# Refining a nanobody against a YCII-related protein

The target is a YCII-related domain-containing protein from Microbacterium sp., and the sequence used here may be just one domain of it.

Target sequence: MTTYLVLYRRPAAAPDPMADPDPQAMAEGKAAWGAWLRGAGDAVVDFGSPTFPVEPAEGPDRISGFTILQAGSRAELEWLLSTHPHRTEGSFEVHAFARPPGA

The binder is a nanobody, a single antibody domain with three variable loops (CDR1 to CDR3) on a conserved framework. Residues are numbered sequentially along each chain, not by an antibody convention.

Starting nanobody: QVQLVESGGRLVQTGGSLRLSCAASGDTSGIYSVGWFRQAPGKEREFVAAIKLDDGKTYYADSVAGRFTISRDNAKNTVALQMNSLKPEDTAIYYCAARKWISSNTMKVYWGQGTQVTVSS

The site on the target has two neighboring parts. One is a helical stretch that includes Ala75, Glu76, Glu78, Trp79, Leu80 and Ser82, followed by Thr83 and Arg87. The other is a helix end at Gly39 and Ala40, leading into a loop through Gly41 and Asp42.

All structures and outcomes here come from computational prediction, and none is measured in an experiment. Every substitution is made in the nanobody, and each design is built on and compared with the running best, initially the starting sequence.

## 1. A50P

Ala50, in CDR2, packs against target Trp79. Replacing it with proline is predicted to be beneficial, and A50P is carried forward.

Pro50 only grazes target Trp79, Ser82 and Thr83, but the surrounding contacts shift. Binder Ser33 now packs against and hydrogen-bonds to Trp79, and binder Lys52 meets Thr83. Binder Tyr59 moves from Thr83 to target Ser82 and Arg87, while binder Tyr60 and Asp62 lose their bonds to Arg87. The benefit probably comes from this reseating more than from proline's own contacts.

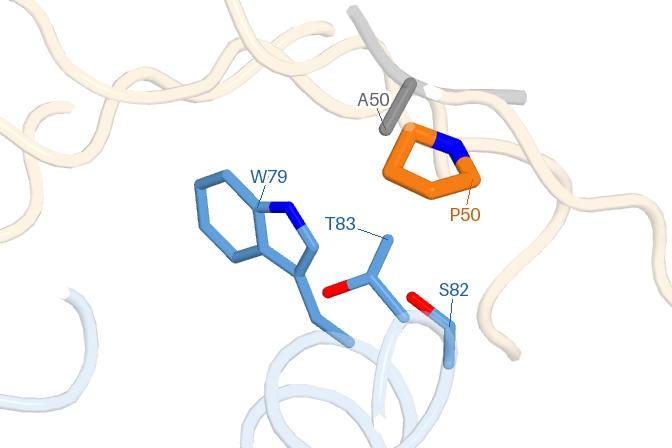
A50P beside target Trp79, Ser82 and Thr83, with the old side chain gray, the new one orange and target residues blue. Each close-up shows one of several predicted models, with close polar atoms joined by dashes; the description keeps to bonds found in a majority of the models.

## 2. Y59R and R99K

Tyr59, in CDR2, lies against target Ser82 and Arg87 and hydrogen-bonds to the latter. Arg99, in CDR3, packs against target Trp79. The modelled interface deteriorates sharply, and the running best stands.

No reliable binding arrangement emerges. Arg59 would bring a positive charge up to target Arg87, and Lys99 lacks arginine's flat guanidinium group, which suits an aromatic neighbor. Either could be responsible.

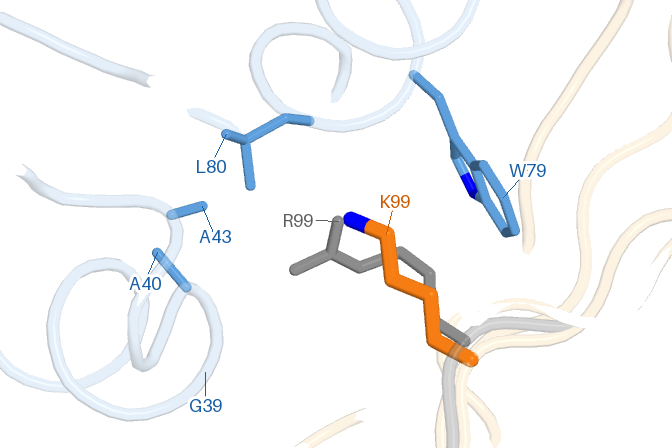
R99K, laid onto the earlier design's pose, with target Gly39, Ala40, Ala43, Trp79 and Leu80.

## 3. Y32F

Tyr32, in CDR1, rests on target Gly39, and phenylalanine differs only in lacking the hydroxyl. This design underperforms in silico and is set aside.

Phe32 makes only light contact with Gly39, although binder Arg99 gains packing on target Leu80 and binder Asn105 on target Gly41. Glycine has no side chain and leaves its backbone accessible, so tyrosine's slightly longer reach may cover it better.

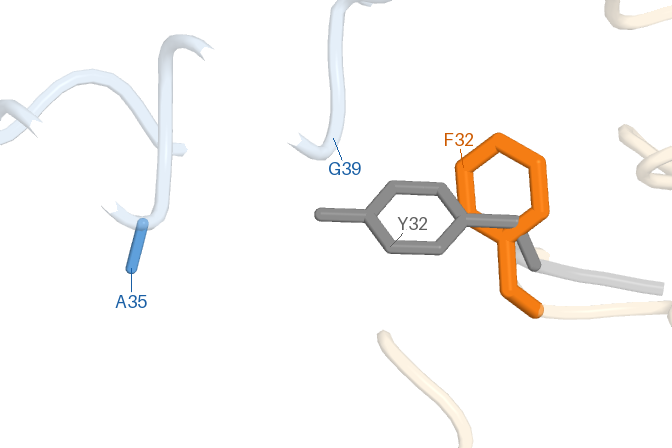
Y32F near target Ala35 and Gly39.

## 4. Y59E

Glutamate replaces Tyr59, the ring that contacts target Ser82 and Arg87. The substitution is predicted to be strongly deleterious and is dropped.

Glu59 still packs against Ser82 and forms a salt bridge with Arg87. Charge pairing apparently cannot replace an aromatic face here, perhaps because a salt bridge near solvent repays little of the cost of shedding water.

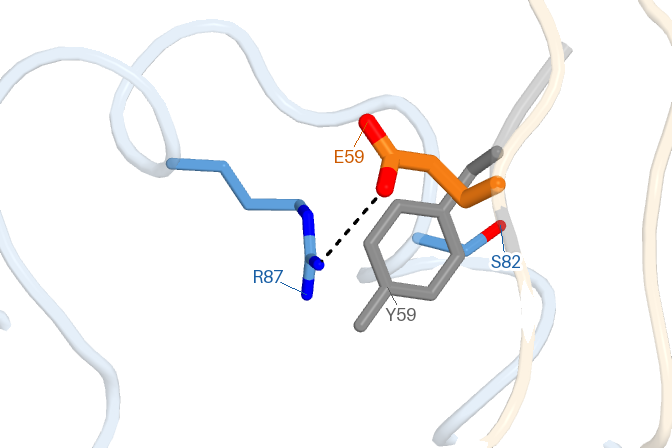
Y59E with target Ser82 and Arg87.

## 5. V34M, N105K and M107H

Val34, in CDR1, brushes target Trp79. In CDR3, Asn105 lightly touches target Gly41 and Asp42, and Met107 packs against target Gly39. The design falls far behind the running best in silico.

The nanobody cannot be placed with confidence. Methionine may crowd position 34, or the CDR3 substitutions may disturb the fit to the target loop, but their effects cannot be separated.

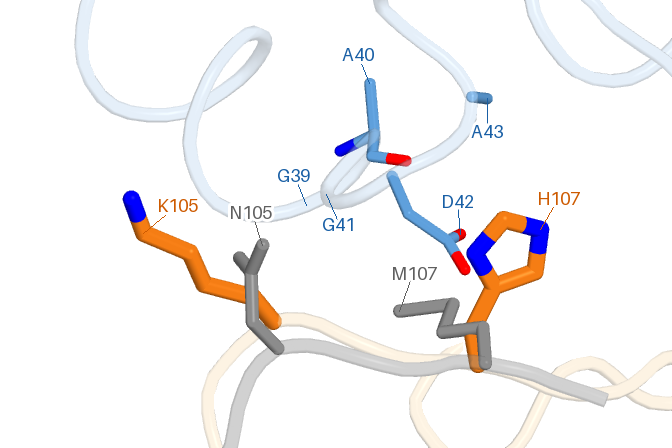
M107H and N105K beside the target segment from Gly39 to Ala43.

## 6. Y32Q and A97I

Tyr32 covers target Gly39, and Ala97, at the base of CDR3, packs against target Trp79. With both replaced, the modelled interface deteriorates severely, so neither substitution is kept.

The prediction gives no dependable arrangement. Glutamine removes the ring from Gly39, while branched isoleucine may need more room than Trp79 leaves.

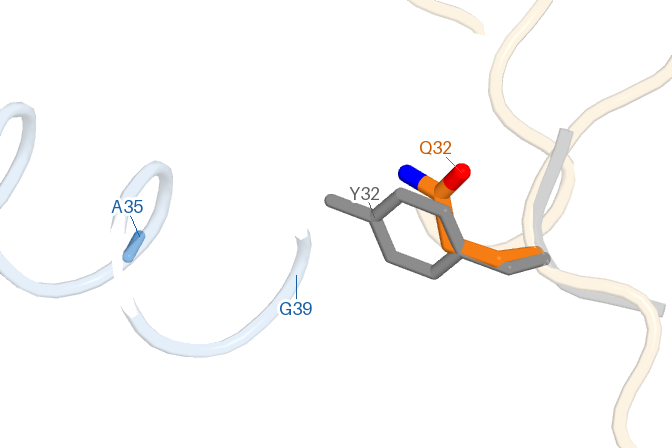
Y32Q, laid onto the earlier design's pose, near target Ala35 and Gly39.

## 7. Y32F and R99I

Tyr32, over target Gly39, again becomes phenylalanine, and Arg99, against target Trp79, becomes isoleucine. The pair is predicted to be highly deleterious and is discarded.

No convincing complex is found. Y32F alone costs less, which suggests that R99I adds to the damage. A short, branched side chain may be unable to lie along Trp79 as arginine does.

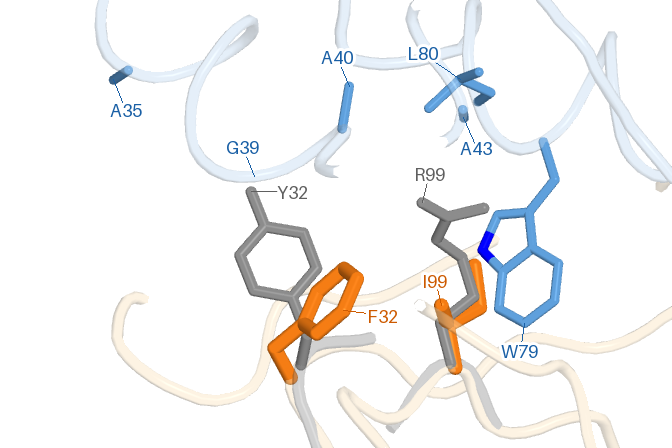
R99I and Y32F, laid onto the earlier design's pose, with target Ala35, Gly39, Ala40, Ala43, Trp79 and Leu80.

## 8. Y59G and A97F

Glycine replaces Tyr59, which contacts target Ser82 and Arg87, and phenylalanine replaces Ala97, which meets target Trp79. This design underperforms by a wide margin in silico, leaving the running best unchanged.

Its position on the target is uncertain. One substitution strips away a contacting ring and the other inserts a ring where a methyl group already reaches the target, so both are plausible causes.

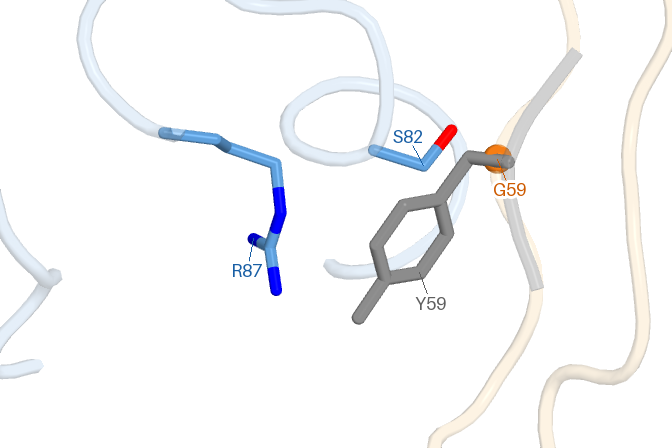
Y59G, laid onto the earlier design's pose, with target Ser82 and Arg87.

## 9. S33A

Ser33, in CDR1, packs against target Trp79 and hydrogen-bonds to it. Alanine removes just its hydroxyl. The modelled interface deteriorates greatly, and serine stays.

The model no longer settles on a binding arrangement. Because this small substitution is made alone, it suggests that the hydrogen bond helps hold Trp79 in place among otherwise largely nonpolar contacts.

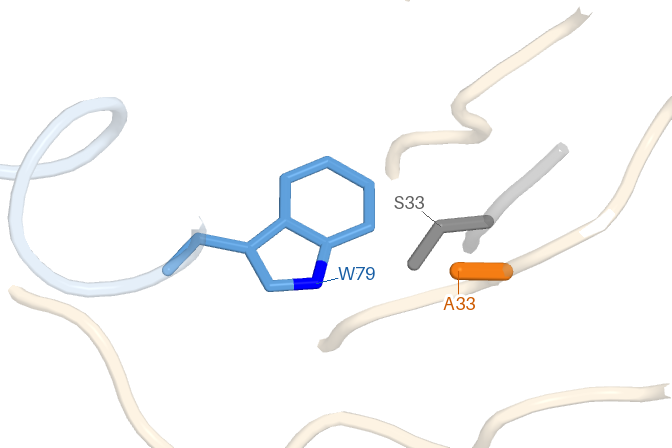
S33A next to target Trp79.

## 10. Y32W

Tryptophan offers a larger ring in place of Tyr32, which lies on target Gly39. It is predicted to be deleterious and is not retained.

Trp32 still packs against Gly39, so the contacts do not explain the loss. Since phenylalanine also falls short, tyrosine's particular shape may matter beyond its being aromatic.

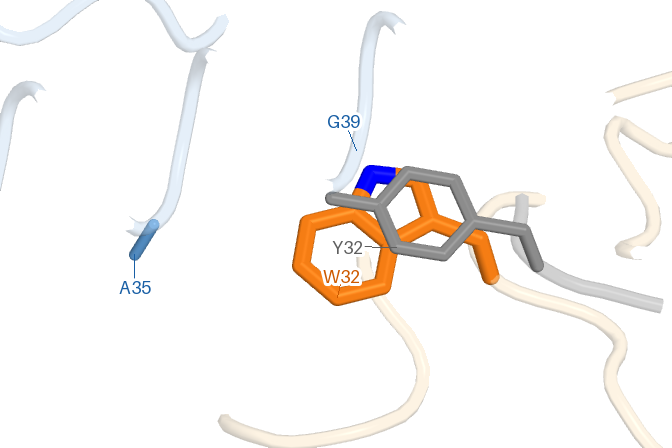
Y32W near target Ala35 and Gly39.

## 11. Y32D and N105D

Aspartate replaces both Tyr32, on target Gly39, and Asn105, which skims target Gly41 and Asp42. The design substantially underperforms in silico and is abandoned.

Asp32 scarcely reaches Gly39. Asp105 forms a backbone-to-backbone hydrogen bond with Asp42, and binder Val109 gains packing on target Glu76. However, binder Ser33 loses its hold on target Trp79, and binder Lys52 leaves target Thr83. Those losses, the missing ring and possible repulsion between Asp105 and Asp42 may all contribute.

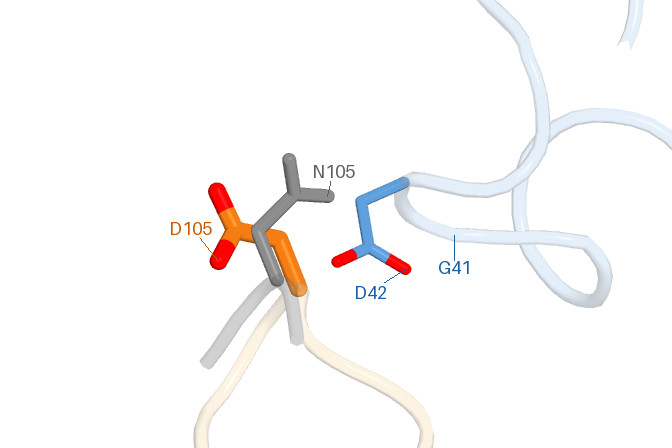
N105D with target Gly41 and Asp42.

## 12. A98R

Ala98, in CDR3, has only marginal contact with target Trp79. On changing it to arginine, the modelled interface deteriorates markedly, so alanine remains.

Arg98 touches Trp79 just as lightly, and the contacts offer no explanation. A long, charged side chain might disturb the base of CDR3, between binder Ala97 and Arg99.

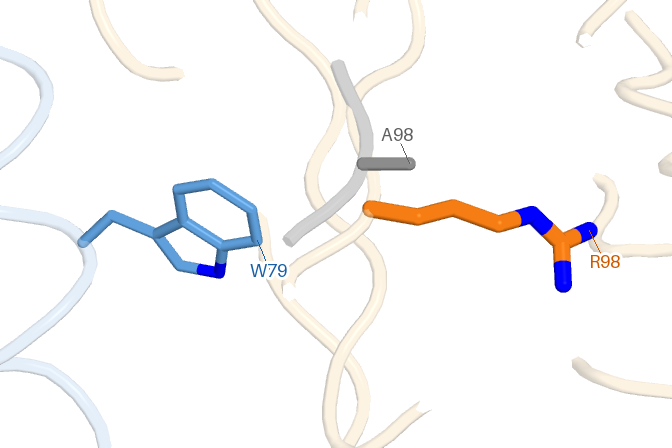
A98R near target Trp79.

## 13. K57R, N105H and V109T

Lys57, in CDR2, packs against target Thr83 and hydrogen-bonds to its backbone. Asn105 grazes target Gly41 and Asp42, and Val109, in CDR3, packs against target Trp79. Together the substitutions are predicted to be deleterious, and none is kept.

Arg57 loses the hydrogen bond and only brushes Thr83. Thr109 makes light contact with target Glu76 and Trp79, while His105 behaves much like asparagine. The loosening at positions 57 and 109 is the likeliest cause, though neither is tested alone.

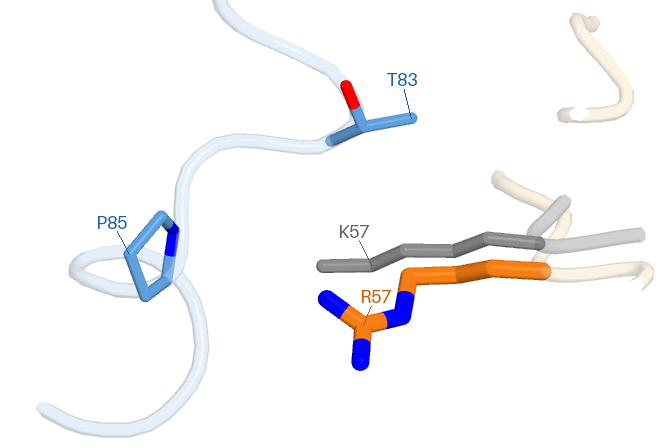
K57R with target Thr83 and Pro85.

## 14. P50L

Leucine replaces Pro50, which sits just within reach of target Trp79, Ser82 and Thr83. The design underperforms badly in silico, and proline is retained.

No credible placement results. Alanine and proline both fit here, so leucine is probably too bulky. A light contact need not mean that there is room to fill.

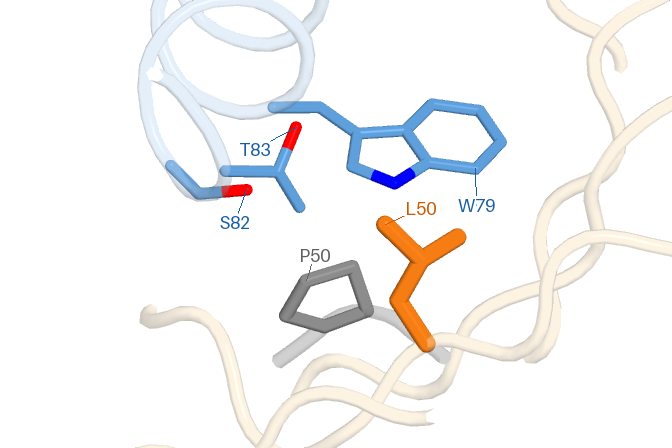
P50L beside target Trp79, Ser82 and Thr83.

## 15. W101F and N105P

In CDR3, Trp101 packs against target Gly39 and Gly41, and Asn105 lightly touches target Gly41 and Asp42. The modelled interface improves, and this design becomes the running best with both substitutions.

Phe101 keeps tryptophan's contacts with a smaller ring. Pro105 packs against Gly41 and forms a backbone-to-backbone hydrogen bond with Asp42. Proline may stiffen CDR3 in a suitable shape, but the credit belongs to the pair. The bond alone is evidently no guarantee, since design 11 also has it.

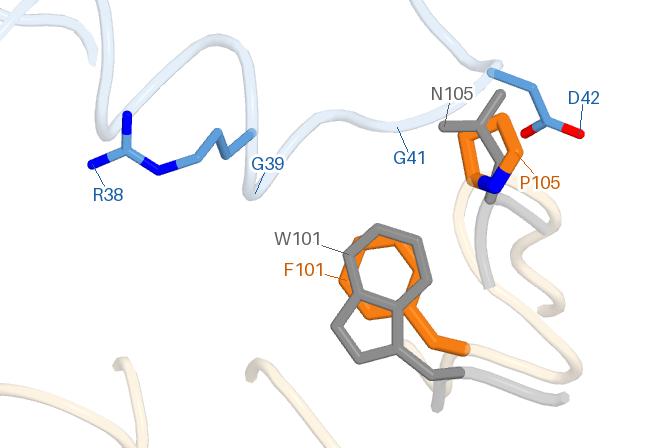
W101F and N105P with target Arg38, Gly39, Gly41 and Asp42.

## 16. S33Y and M107R

Ser33 hydrogen-bonds to and packs against target Trp79, while Met107 now only skims target Gly39, Ala40 and Asp42. The combination is predicted to be severely deleterious and is not carried forward.

The binding arrangement becomes unreliable. Tyrosine keeps a hydroxyl but holds it much farther out, probably missing serine's bond and crowding Trp79. Arg107 may also contribute.

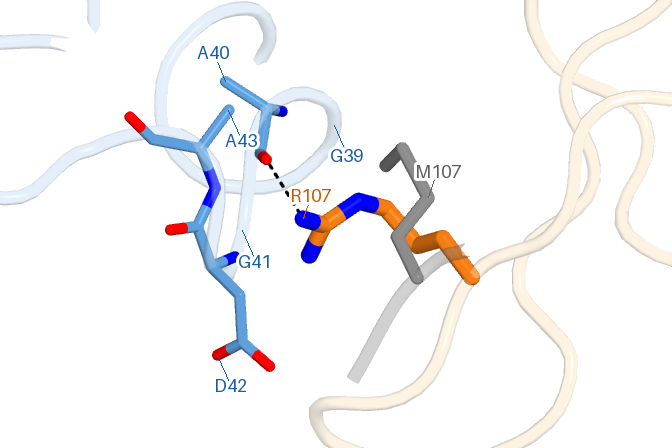
M107R beside the target segment from Gly39 to Ala43.

## 17. K52I, Y59F and T106K

Lys52, in CDR2, packs against target Thr83. Tyr59 contacts target Ser82 and Arg87, hydrogen-bonding to the arginine, and Thr106, in CDR3, grazes target Asp42. This design outperforms the running best in silico, and all three substitutions are carried forward.

Ile52 keeps the Thr83 contact, Phe59 keeps its packing without the hydrogen bond, and Lys106 only grazes Asp42. Binder Arg99 gains a hydrogen bond to the backbone of target Ala40, and the backbone of binder Met107 gains one to Asp42, while binder Phe101 leaves target Gly41. Nonpolar packing on Thr83 and the new bonds may both help, but no substitution is isolated.

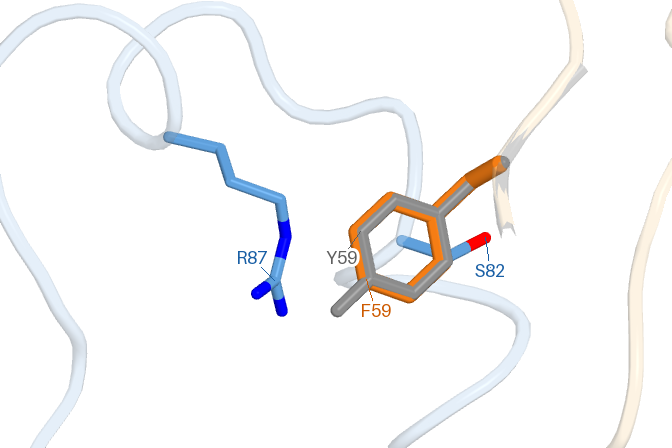
Y59F with target Ser82 and Arg87.

## 18. F59Y and K106I

Phe59, against target Ser82 and Arg87, reverts to tyrosine, and Lys106, at the edge of target Asp42, becomes isoleucine. The pair is predicted to be neutral, so the running best is unchanged.

Tyr59 restores the hydrogen bond to Arg87, Ile106 remains peripheral, and binder Phe101 regains target Gly41. Unless the effects cancel, neither the hydroxyl at 59 nor the charge at 106 matters much. That points tentatively to K52I as the useful substitution in design 17.

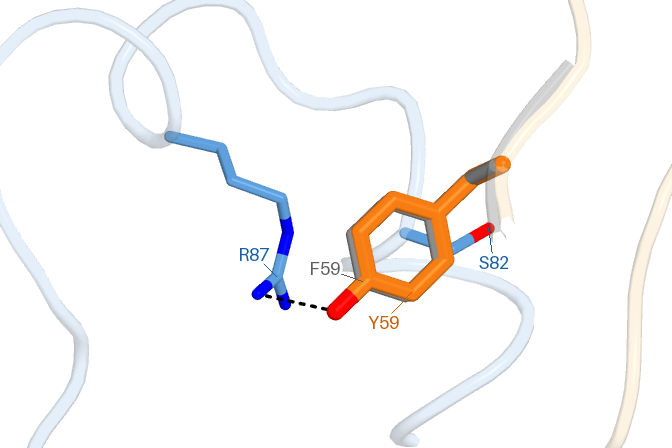
F59Y with target Ser82 and Arg87.

## 19. G35S and A97Y

Binder Gly35, in CDR1, lightly touches target Trp79, and binder Ala97 packs against it. With both enlarged, the modelled interface deteriorates drastically, and the design is set aside.

The prediction yields no trustworthy complex. These small residues probably leave the space that Trp79 occupies. Every enlargement of Ala97 fares poorly, although each comes with another substitution.

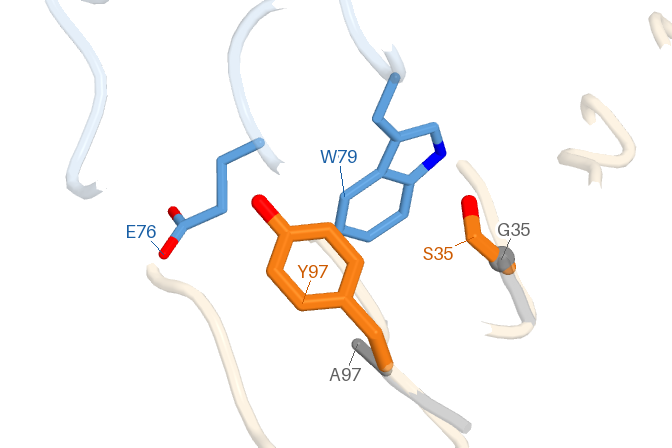
A97Y and G35S, laid onto the earlier design's pose, with target Glu76 and Trp79.

## What this target wants from a binder

The overall best is design 17, which carries A50P, K52I, Y59F, W101F, N105P and T106K. It far outperforms the starting nanobody in silico, and its interface is predicted with confidence.

Final nanobody: QVQLVESGGRLVQTGGSLRLSCAASGDTSGIYSVGWFRQAPGKEREFVAPIILDDGKTFYADSVAGRFTISRDNAKNTVALQMNSLKPEDTAIYYCAARKFISSPKMKVYWGQGTQVTVSS

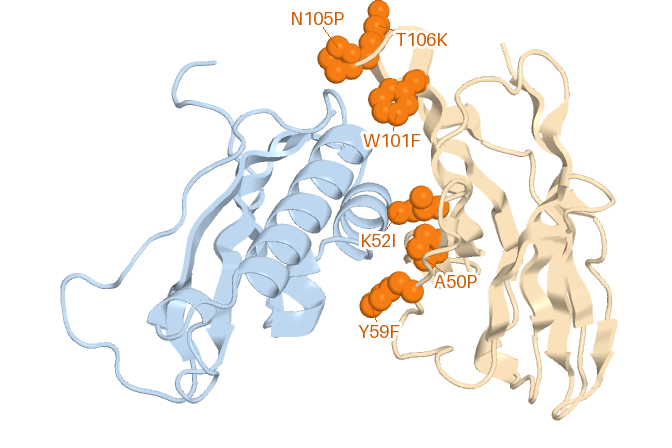
The whole final complex, with the target pale blue, the binder pale orange and side chains that differ from the start as orange spheres.

The predictions favor a close-fitting pocket around target Trp79. The binder's Phe37, Phe47, Arg99 and Val109 pack against it, and Ser33 supplies a hydrogen bond from a short side chain. Binder positions 35, 50, 97 and 98 appear to need compact residues, with proline preferred at 50.

At target Ser82 and Arg87, they favor an aromatic ring at binder position 59, either phenylalanine or tyrosine. Target Thr83 is well served in the model by binder Ile52 for packing and Lys57 for a hydrogen bond to its backbone.

From target Gly39 to Asp42, the favored binder covers the glycines with Tyr32, Phe101 and Pro105. Its hydrogen bonds here involve backbone atoms: Arg99 reaches target Ala40, and Pro105 and Met107 reach target Asp42. Position 106 seems tolerant.

The predictions argue against adding bulk around target Trp79, removing the hydroxyl of binder Ser33, replacing binder Tyr32 or Arg99, and trading the ring at position 59 for a charge, even one that forms a salt bridge.